Engineer: The surface this nanobody covers is a pair of helical stretches and a short loop on bS20, a small ribosomal subunit protein from Chloroflexota.

The target sequence is: MPRIKLANKIARATERRRLRNSTTKSRMKTAIAKVGKLIVAGNMELAEKETVKAISYIDKAVSAGVIHRNKGARLNSQLTRQLNQAMSKEKGG

The starting nanobody is: EVKLVESGGGLVQPGGSLRLSCAASGSSSSIFDMGWYRQTPGKQRDLVADILIIGSINYGDSVKGRFTISRDNTKNTVYLQMNSLKPEDTAVYYCYGDDDGDKRYWGQGTQVTVSS

Modelled complex:
């Protein structure tokens, strides 16, 4: 009899963890996408502020083990380069 | 756990068009960057085009203006529209995807042949 109750507890805990990890990844991806949209729109002031927030979400995802440290480092580097290139283009040649 | 399935390759005459598709299955919600490489015998794989999760799109120099990459995130599918095809575009085209562990996955490749 206790085996059925234990299996249900494990299943519920596993599902809550999967939902939490999925939410963490989704929030990170949403923040990343927002930066890209602001750069395309030419709003560099807000894009800078949102990049800081996106990096924070990425670092939190790495700390939580939701994404690998190497992926987090690459995403942070890519976001920074994208922003810097967009700001350099705005200043002109 | 991620599988990439390519389609759309074939034989076409110079000046023709093809559309490649690559669908990610399995744990595909973990896929970040997606794109296409191509390879001719005896040479390294060359970037054709990719879409990074940050929104950047890159093209190889030889395909700019002729090829267009797009992505459908709801289907986890990337597309490559190839226009104005040349004999030099003949190659095996490989889809790639990078995951949340920074591991790169490759499709098995689809042959594109441009010949009269």
């Amino acid at each position: 009899m206790p085996r059925i109750k234990l299996a249900n507890k494990i299943a519920r805990a596993t599902e809550r963890r999967r939902l939490r990890n999925s939410t963490t990844k989704s929030r990170m991806k949403t923040a990343i996408a927002k930066v890209g949209k602001l750069i395309v729109a030419g709003n560099m002031e807000l894009a800078e502020k949102e990049t800081v927030k996106a990096i924070s979400y990425i670092d939190k995802a790495v700390s939580a083990g939701v994404i690998h440290r190497n992926k987090g480092a690459r995403l942070n580097s890519q976001l920074t380069r994208q922003l810097n290139q967009a700001m350099s283009k705005e200043k002109g040649g | 756990e991620v599988k990439l399935v390519e389609s759309g390759g074939g034989l076409v005459q110079p000046g023709g068009s093809l559309r490649l598709s690559c669908a990610a299955s399995g744990s595909s919600s973990s896929i970040f960057d997606m794109g296409w490489y191509r390879q001719t015998p005896g040479k390294q794989r060359d970037l054709v085009a990719d879409i990074l999760i940050i929104g950047s799109i890159n093209y190889g120099d030889s395909v700019k203006g002729r090829f267009t990459i797009s992505r459908d995130n709801t289907k986890n599918t990337v597309y490559l529209q190839m226009n104005s095809l040349k004999p030099e575009d003949t190659a095996v085209y490989y889809c790639y995807g990078d995951d949340d562990g920074d591991k790169r996955y490759w499709g098995q490749g689809t042959q594109v042949t441009v010949s009269s």

Analyst: Every structure and binding outcome here is a computed estimate, and none has been measured. Numbering runs sequentially along each chain, with no antibody scheme. Each variant is compared with the parent, the best design so far.

Engineer: Consider swapping the binder's aspartate 33 to glutamate and aspartate 99 to serine. Asp33, in CDR1, forms a salt bridge with target Arg74, and Asp99, in CDR3, a backbone hydrogen bond with target Lys71. Does that raise, lower or preserve binding?

Analyst: It lowers predicted binding sharply, and no reliable pose emerges. A longer acid may fit poorly, or the lost charge may matter beside this basic surface; the pair can't distinguish these.

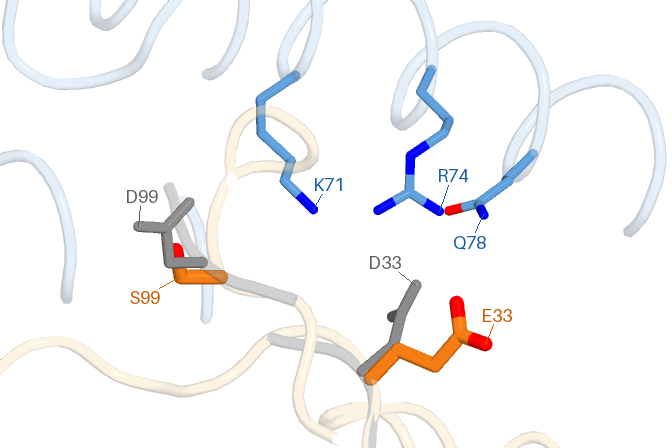
Aspartate 33 to glutamate and aspartate 99 to serine, overlaid on the parent's pose near Lys71, Arg74 and Gln78, with old side chains gray, new ones orange and target residues blue. Here and below, any dashes link polar atoms that lie close in one sampled model; the discussion ignores those that don't recur across predictions.

Engineer: In CDR3, Asp102 lies against target Asn70 and forms salt bridges with Lys71 and Arg74, while Arg104 has no lasting contact. Do aspartate 102 to glycine and arginine 104 to lysine strengthen or weaken the complex?

Analyst: They weaken the modelled complex greatly, leaving its arrangement uncertain. I suspect the missing carboxylate, though both swaps could contribute.

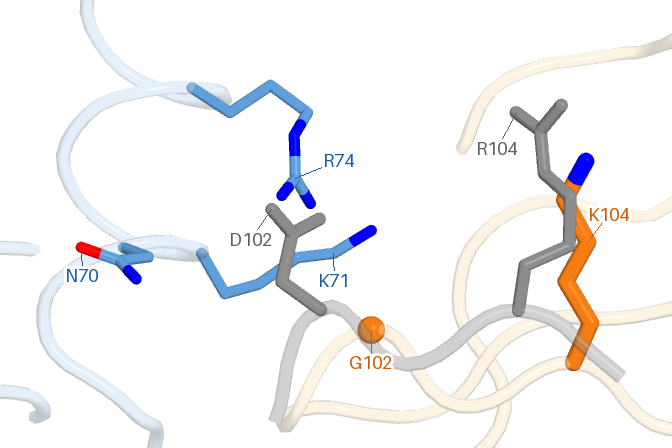
Aspartate 102 to glycine and arginine 104 to lysine, with target Asn70, Lys71 and Arg74.

Engineer: Gly101 in CDR3 only grazes target His68. What does glycine 101 to phenylalanine do for binding?

Analyst: Improvement, a clear one in the prediction. Phe101 rests against His68, probably supplying surface that glycine lacks. Binder Ile31 gains a backbone hydrogen bond to target Lys29 and binder Asp98 a salt bridge to Lys71, while binder Ile54 leaves Gln78. This variant becomes the parent.

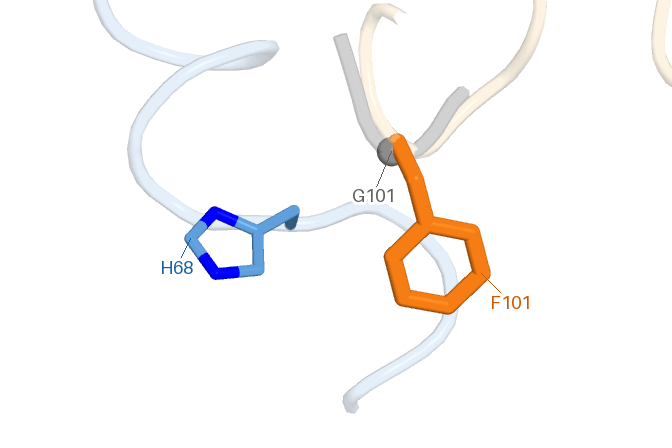
Glycine 101 to phenylalanine beside target His68.

Engineer: In this parent's CDR1, Ser29 makes a backbone hydrogen bond with target Lys29, and Asp33 now hydrogen-bonds to target Gln78. With serine 29 to glutamine and aspartate 33 to tyrosine, should it keep, gain or lose binding?

Analyst: It is expected to lose a great deal, with no dependable placement on the target. Both side chains grow, so crowding is plausible, and an acid disappears too.

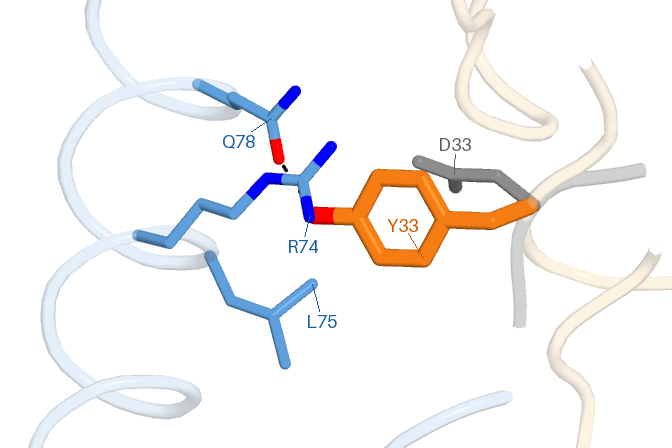
Aspartate 33 to tyrosine near target Arg74, Leu75 and Gln78.

Engineer: Leu52 in CDR2 leans on target Gln78. With leucine 52 to lysine, is binding tightened or loosened?

Analyst: Plainly loosened, by the look of the prediction. Lys52 still leans on Gln78, so the contacts don't explain the drop. Leucine stays in the parent.

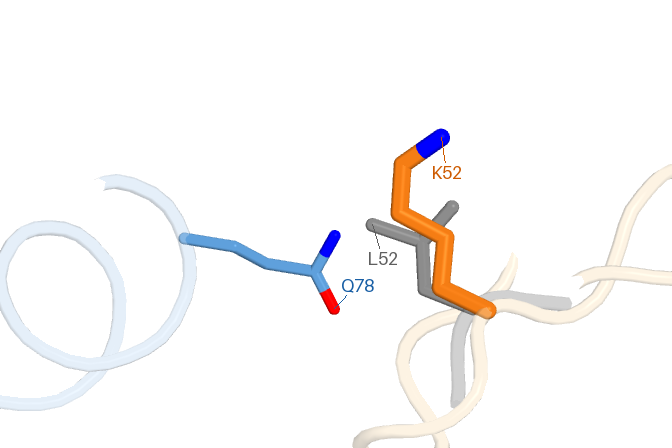
Leucine 52 to lysine beside target Gln78.

Engineer: Consider phenylalanine 32 to tyrosine with isoleucine 53 to glutamate. Binder Phe32 nestles among target Met28, Lys29, Lys71 and Leu75, and binder Ile53 touches Lys29 and Ile32. Is binding raised, lowered or preserved?

Analyst: Lowered heavily in the prediction, with no convincing pose. Both swaps add polarity near hydrophobic target residues, but this variant can't assign the loss to either.

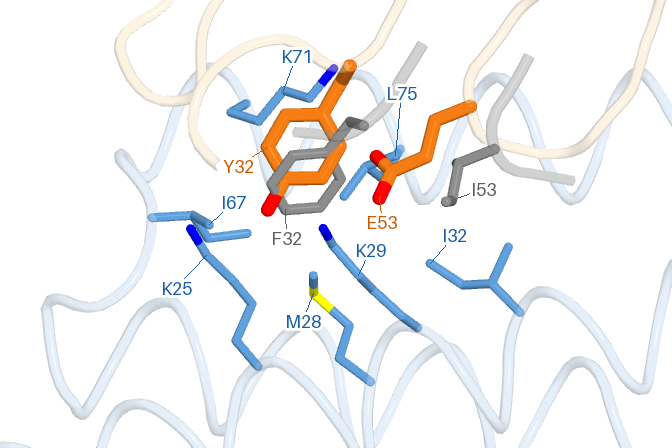
Phenylalanine 32 to tyrosine and isoleucine 53 to glutamate, with target residues including Met28, Lys29, Ile32 and Leu75.

Engineer: Does isoleucine 53 to glutamate alone, at that CDR2 contact with target Lys29 and Ile32, strengthen or weaken the complex?

Analyst: It weakens the predicted complex severely. Glu53 touches the same residues plus Leu75, and binder Ile54 regains Gl78's side of the helix but leaves Ile32. Binder Phe32 and Asp98 both lose Lys71. A carboxylate is probably costly against this oily patch, which could also account for the paired variant.

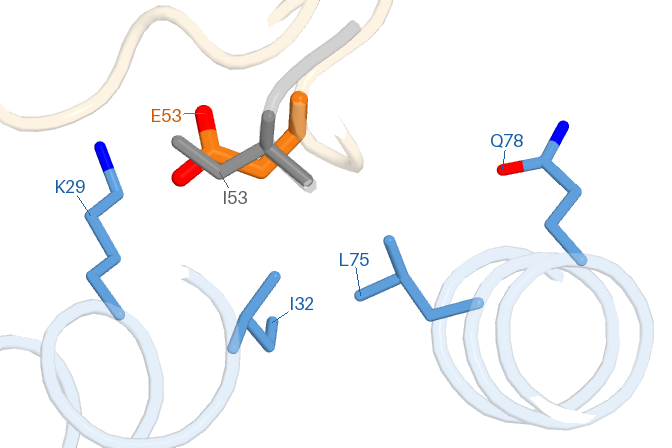
Isoleucine 53 to glutamate among target Lys29, Ile32, Leu75 and Gln78.

Engineer: Binder Ser30 hydrogen-bonds to target Lys25, and Leu52 rests on Gln78. Give me a word for serine 30 to asparagine with leucine 52 to isoleucine.

Analyst: Decline, and a steep one as computed. No trustworthy pose remains. The swaps look mild, but a larger amide or a branch nearer the backbone might disturb either loop.

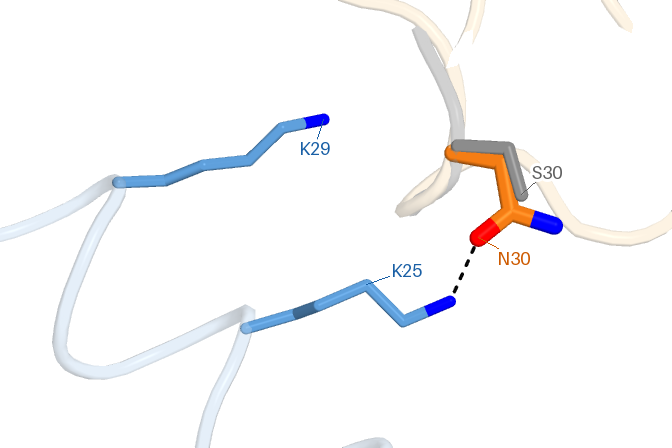
Serine 30 to asparagine near target Lys25 and Lys29.

Engineer: Binder Asp102 sits against target Lys71 and Arg74, pairing with their charges. With aspartate 102 to glycine alone, is the variant likely to keep, gain or lose binding?

Analyst: Likely to lose much of its predicted binding, with no settled pose. This swap is enough without a change at 104, presumably because glycine removes the salt bridges and makes the loop floppier.

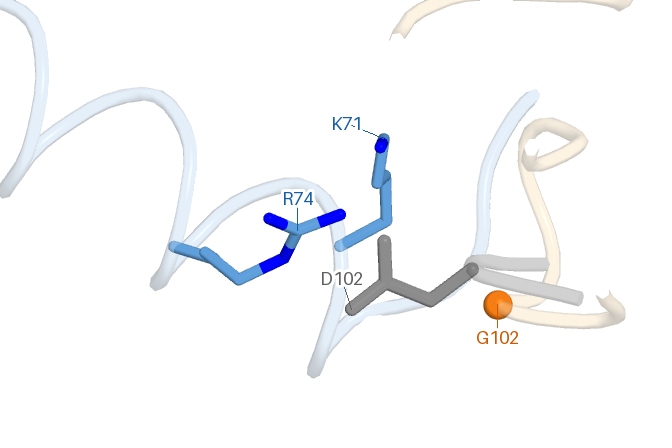
Aspartate 102 to glycine beside target Lys71 and Arg74.

Engineer: Binder Asp100 forms a salt bridge with target Lys25, touches Ile67 and bonds backbone to backbone with His68. Asp33 bonds to Gln78. Do aspartate 33 to alanine and aspartate 100 to tyrosine tighten or loosen binding?

Analyst: They loosen it greatly, going by the model, which can't place the binder with confidence. Removing acids probably costs attraction to this lysine-rich face, though neither swap is isolated.

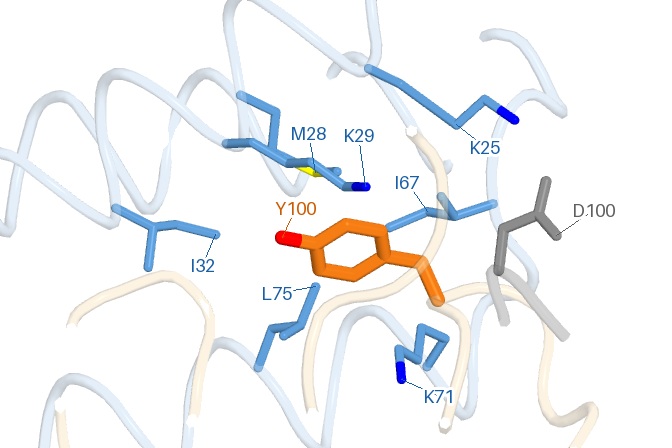
Aspartate 100 to tyrosine, overlaid on the parent's pose, with target residues including Lys25, Ile67 and Lys71.

Engineer: Consider isoleucine 31 to glutamine and phenylalanine 101 to tyrosine. Binder Ile31 has its backbone hydrogen bond to target Lys29, and Phe101 rests on His68. Does binding rise, fall or hold?

Analyst: It is predicted to fall a long way. Gln31 only brushes Lys29, Tyr101 hardly reaches His68, and binder Ser29 loses its bond to Lys29. Both loops seem to sit less snugly, and either swap could be responsible.

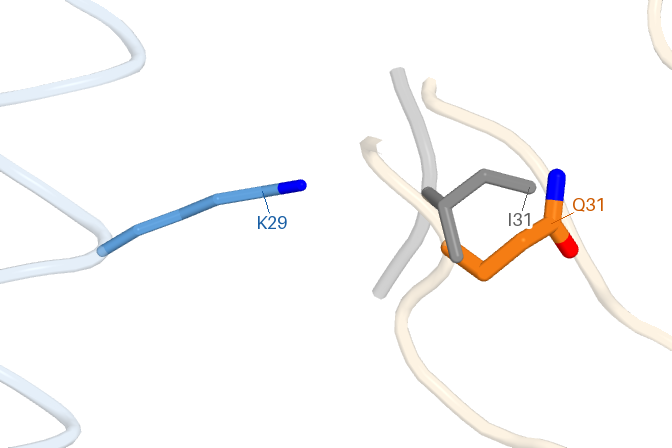
Isoleucine 31 to glutamine beside target Lys29.

Engineer: Ile54 in CDR2 fits against target Ile32, Leu79 and Gln82, while Asp100 holds Lys25 and the target's loop. Do isoleucine 54 to phenylalanine and aspartate 100 to glutamine strengthen or weaken the complex?

Analyst: They weaken it markedly in the prediction, and the pose becomes unreliable. The ring may be too bulky between the helices, and glutamine cannot form a salt bridge.

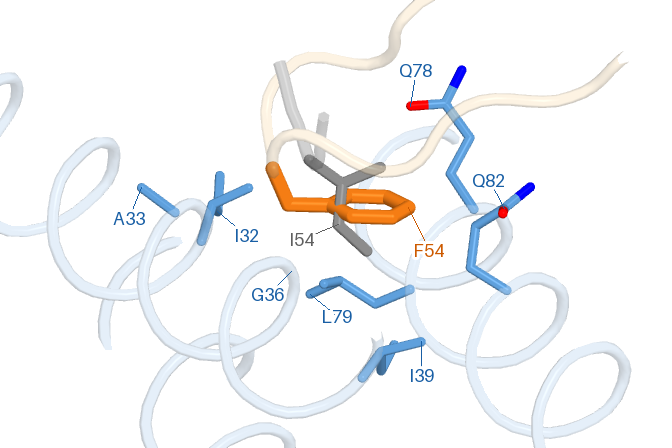
Isoleucine 54 to phenylalanine among target residues including Ile32, Gly36, Leu79 and Gln82.

Engineer: Binder Phe32 occupies the patch around target Met28 and Leu75, and Asp99 has a backbone bond to Lys71. What is the word for phenylalanine 32 to alanine with aspartate 99 to tryptophan?

Analyst: Decline, a large predicted one, with no credible pose. Alanine would leave that patch uncovered, while tryptophan replaces a charge with bulk. Either might suffice.

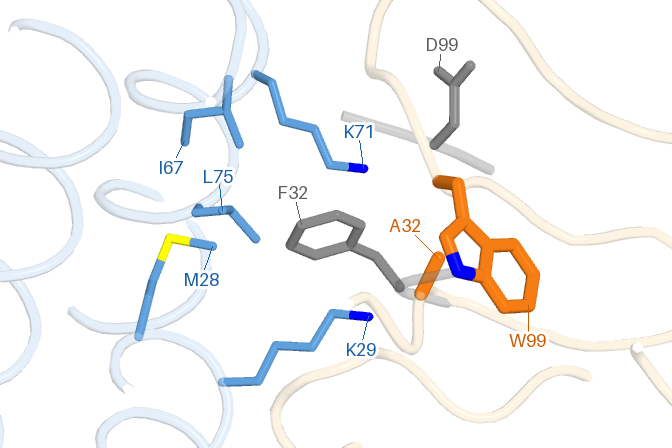
Phenylalanine 32 to alanine and aspartate 99 to tryptophan, overlaid on the parent's pose near target Met28, Lys71 and Leu75.

Engineer: Ser30 in CDR1 hydrogen-bonds to target Lys25, and Ser56 in CDR2 to Gln82. With serine 30 to tryptophan and serine 56 to tyrosine, should binding be kept, gained or lost?

Analyst: Lost to a large degree, the prediction suggests, and the docking is uncertain. Big rings may not fit where small hydroxyl groups meet the target.

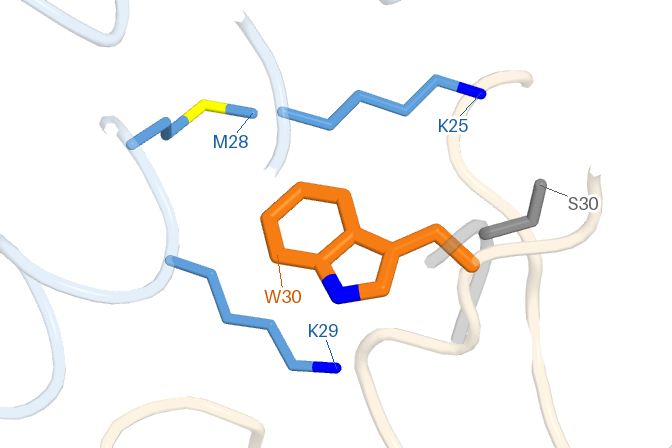
Serine 30 to tryptophan near target Lys25, Met28 and Lys29.

Engineer: Take phenylalanine 32 to tryptophan, on the target's Met28 and Leu75 patch, with aspartate 100 to valine, at the Lys25 salt bridge. Is binding tightened or loosened?

Analyst: Much loosened as modelled, without a well-defined pose. Tryptophan may overfill the site, and valine gives up the charge. Every replacement of Asp100 has fared badly, but always alongside another swap.

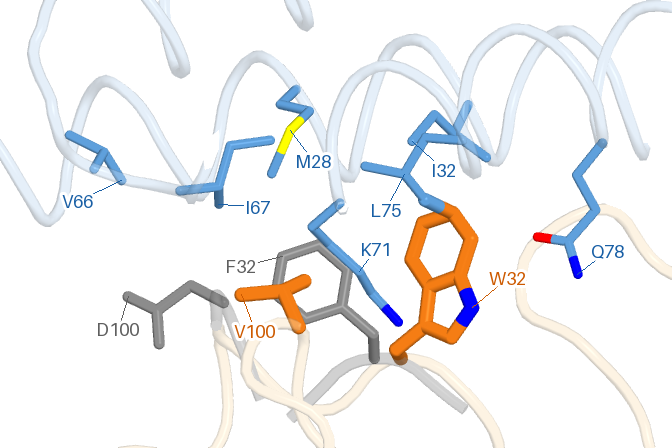
Phenylalanine 32 to tryptophan and aspartate 100 to valine, with target residues including Met28, Ile67, Lys71 and Leu75.

Engineer: Consider phenylalanine 32 to tyrosine with leucine 52 to lysine. The old residues touch target Met28, Lys29, Lys71 and Leu75, and target Gln78, respectively. Is binding raised, lowered or preserved?

Analyst: Clearly raised, in the prediction. Tyr32 and Lys52 keep those partners, binder Ser56 settles against Gln82, and binder Asp102 regains Asn70. Since Lys52 alone scores worse on the same parent, tyrosine makes the difference in this pairing, though it doesn't rescue Glu53. It may preserve the ring's fit while offering a polar tip to the nearby lysines, but no new hydrogen bond appears. Both swaps enter the parent.

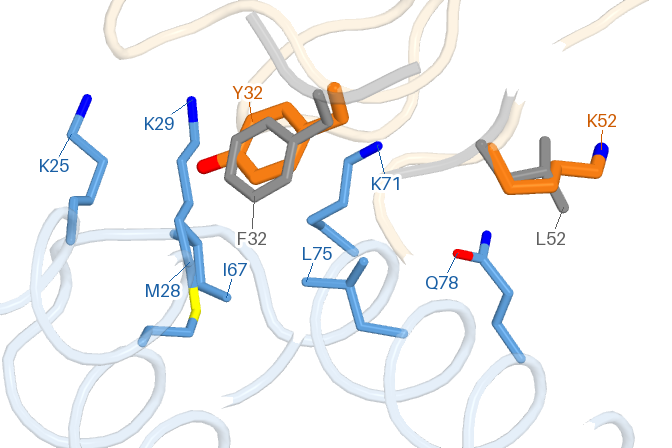
Phenylalanine 32 to tyrosine and leucine 52 to lysine, with target residues including Met28, Lys29, Lys71, Leu75 and Gln78.

Engineer: Ser28 in CDR1 just skims target Lys29, and Asp102 engages Asn70, Lys71 and Arg74. Do serine 28 to arginine and aspartate 102 to tyrosine strengthen or weaken the complex?

Analyst: They weaken the computed complex greatly. Arg28 still only skims Lys29. Tyr102 lies against Arg74 and hydrogen-bonds to it, but the salt bridges are gone. As with glycine, losing the acid is the likely cost, although the added arginine may contribute.

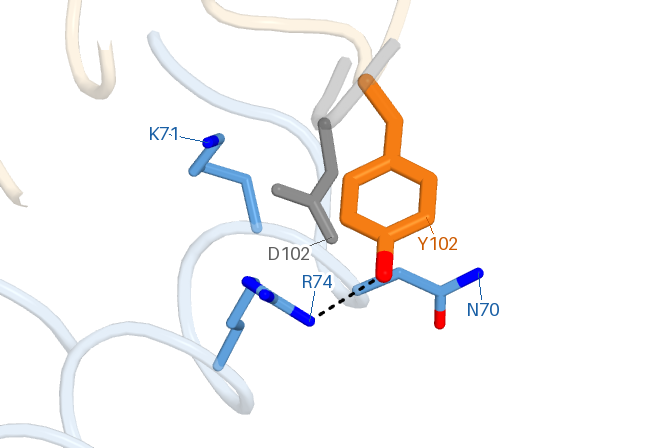
Aspartate 102 to tyrosine near target Asn70, Lys71 and Arg74.

Engineer: Binder Arg104 has no consistent target contact. What is your word for arginine 104 to lysine alone?

Analyst: Decline, a plain one in the prediction. Lys104 also stays clear of the target, yet binder Ser29 loses its bond to Lys29 and Asp102 slips off Asn70. Any effect is presumably indirect.

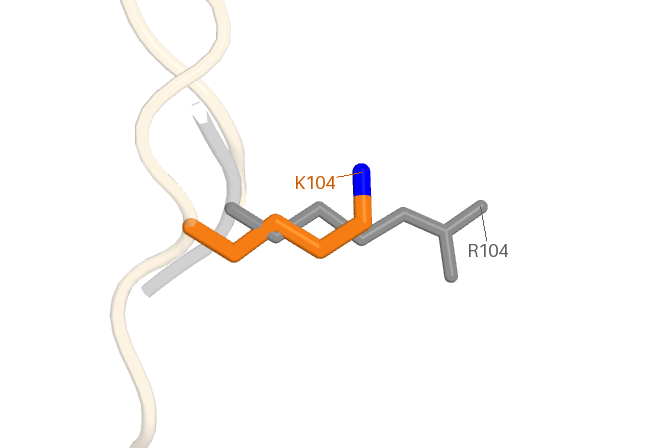
Arginine 104 to lysine, with no target residue close enough to draw.

Engineer: Neighbouring Lys103 has no stable target contact either. With lysine 103 to glutamate and arginine 104 to lysine, is the variant likely to keep, gain or lose binding?

Analyst: Likely to keep about the same predicted binding, so the parent stays. Neither new residue engages the target, though binder Ser28 gains a backbone hydrogen bond to Lys29. Glu103 seems to offset Lys104, perhaps by making the loop more negative near a basic target.

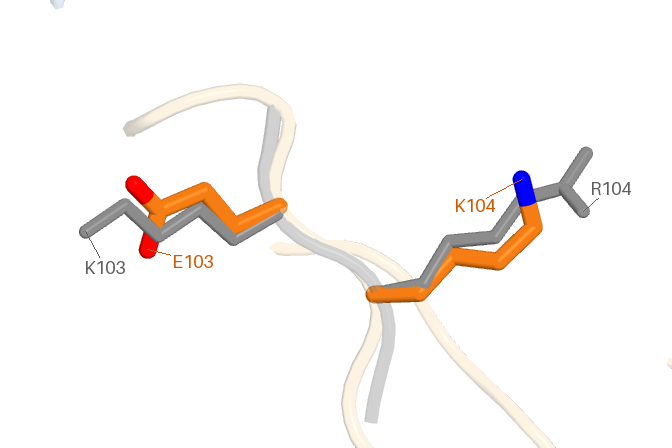
Lysine 103 to glutamate and arginine 104 to lysine, with no target residue close enough to draw.

Engineer: Which design is best overall?

Analyst: The one carrying glycine 101 to phenylalanine, phenylalanine 32 to tyrosine and leucine 52 to lysine. It is predicted to bind far better than the start, with moderate confidence in its interface.

Its sequence is: EVKLVESGGGLVQPGGSLRLSCAASGSSSSIYDMGWYRQTPGKQRDLVADIKIIGSINYGDSVKGRFTISRDNTKNTVYLQMNSLKPEDTAVYYCYGDDDFDKRYWGQGTQVTVSS

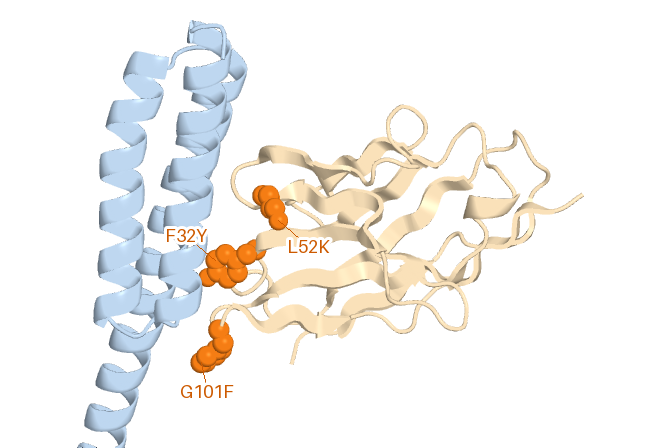
The final complex, with the target pale blue, the binder pale orange and side chains that differ from the start as orange spheres.

Engineer: What does this target want from a binder?

Analyst: The predictions favor an acidic CDR3 against its basic residues: binder Asp102 at Lys71 and Arg74, Asp98 and the Asp99 backbone bond at Lys71, and Asp100 at Lys25. They favor phenylalanine at 101 against target His68, tyrosine at 32 over Met28 and Leu75, and isoleucines at 53 and 54 near the target's hydrophobic Ile32 and Leu79. Small polar residues at binder positions 30, 33 and 56 meet Lys25, Gln78 and Gln82, while the CDR1 backbone holds Lys29. Lys52 comes out ahead only in company with Tyr32.

The clearest things to avoid are removing the acid at 102 and putting one at 53. The predictions also discourage stripping the other aspartates or adding bulk at 30, 33, 54 and 56, though that evidence comes only from paired swaps.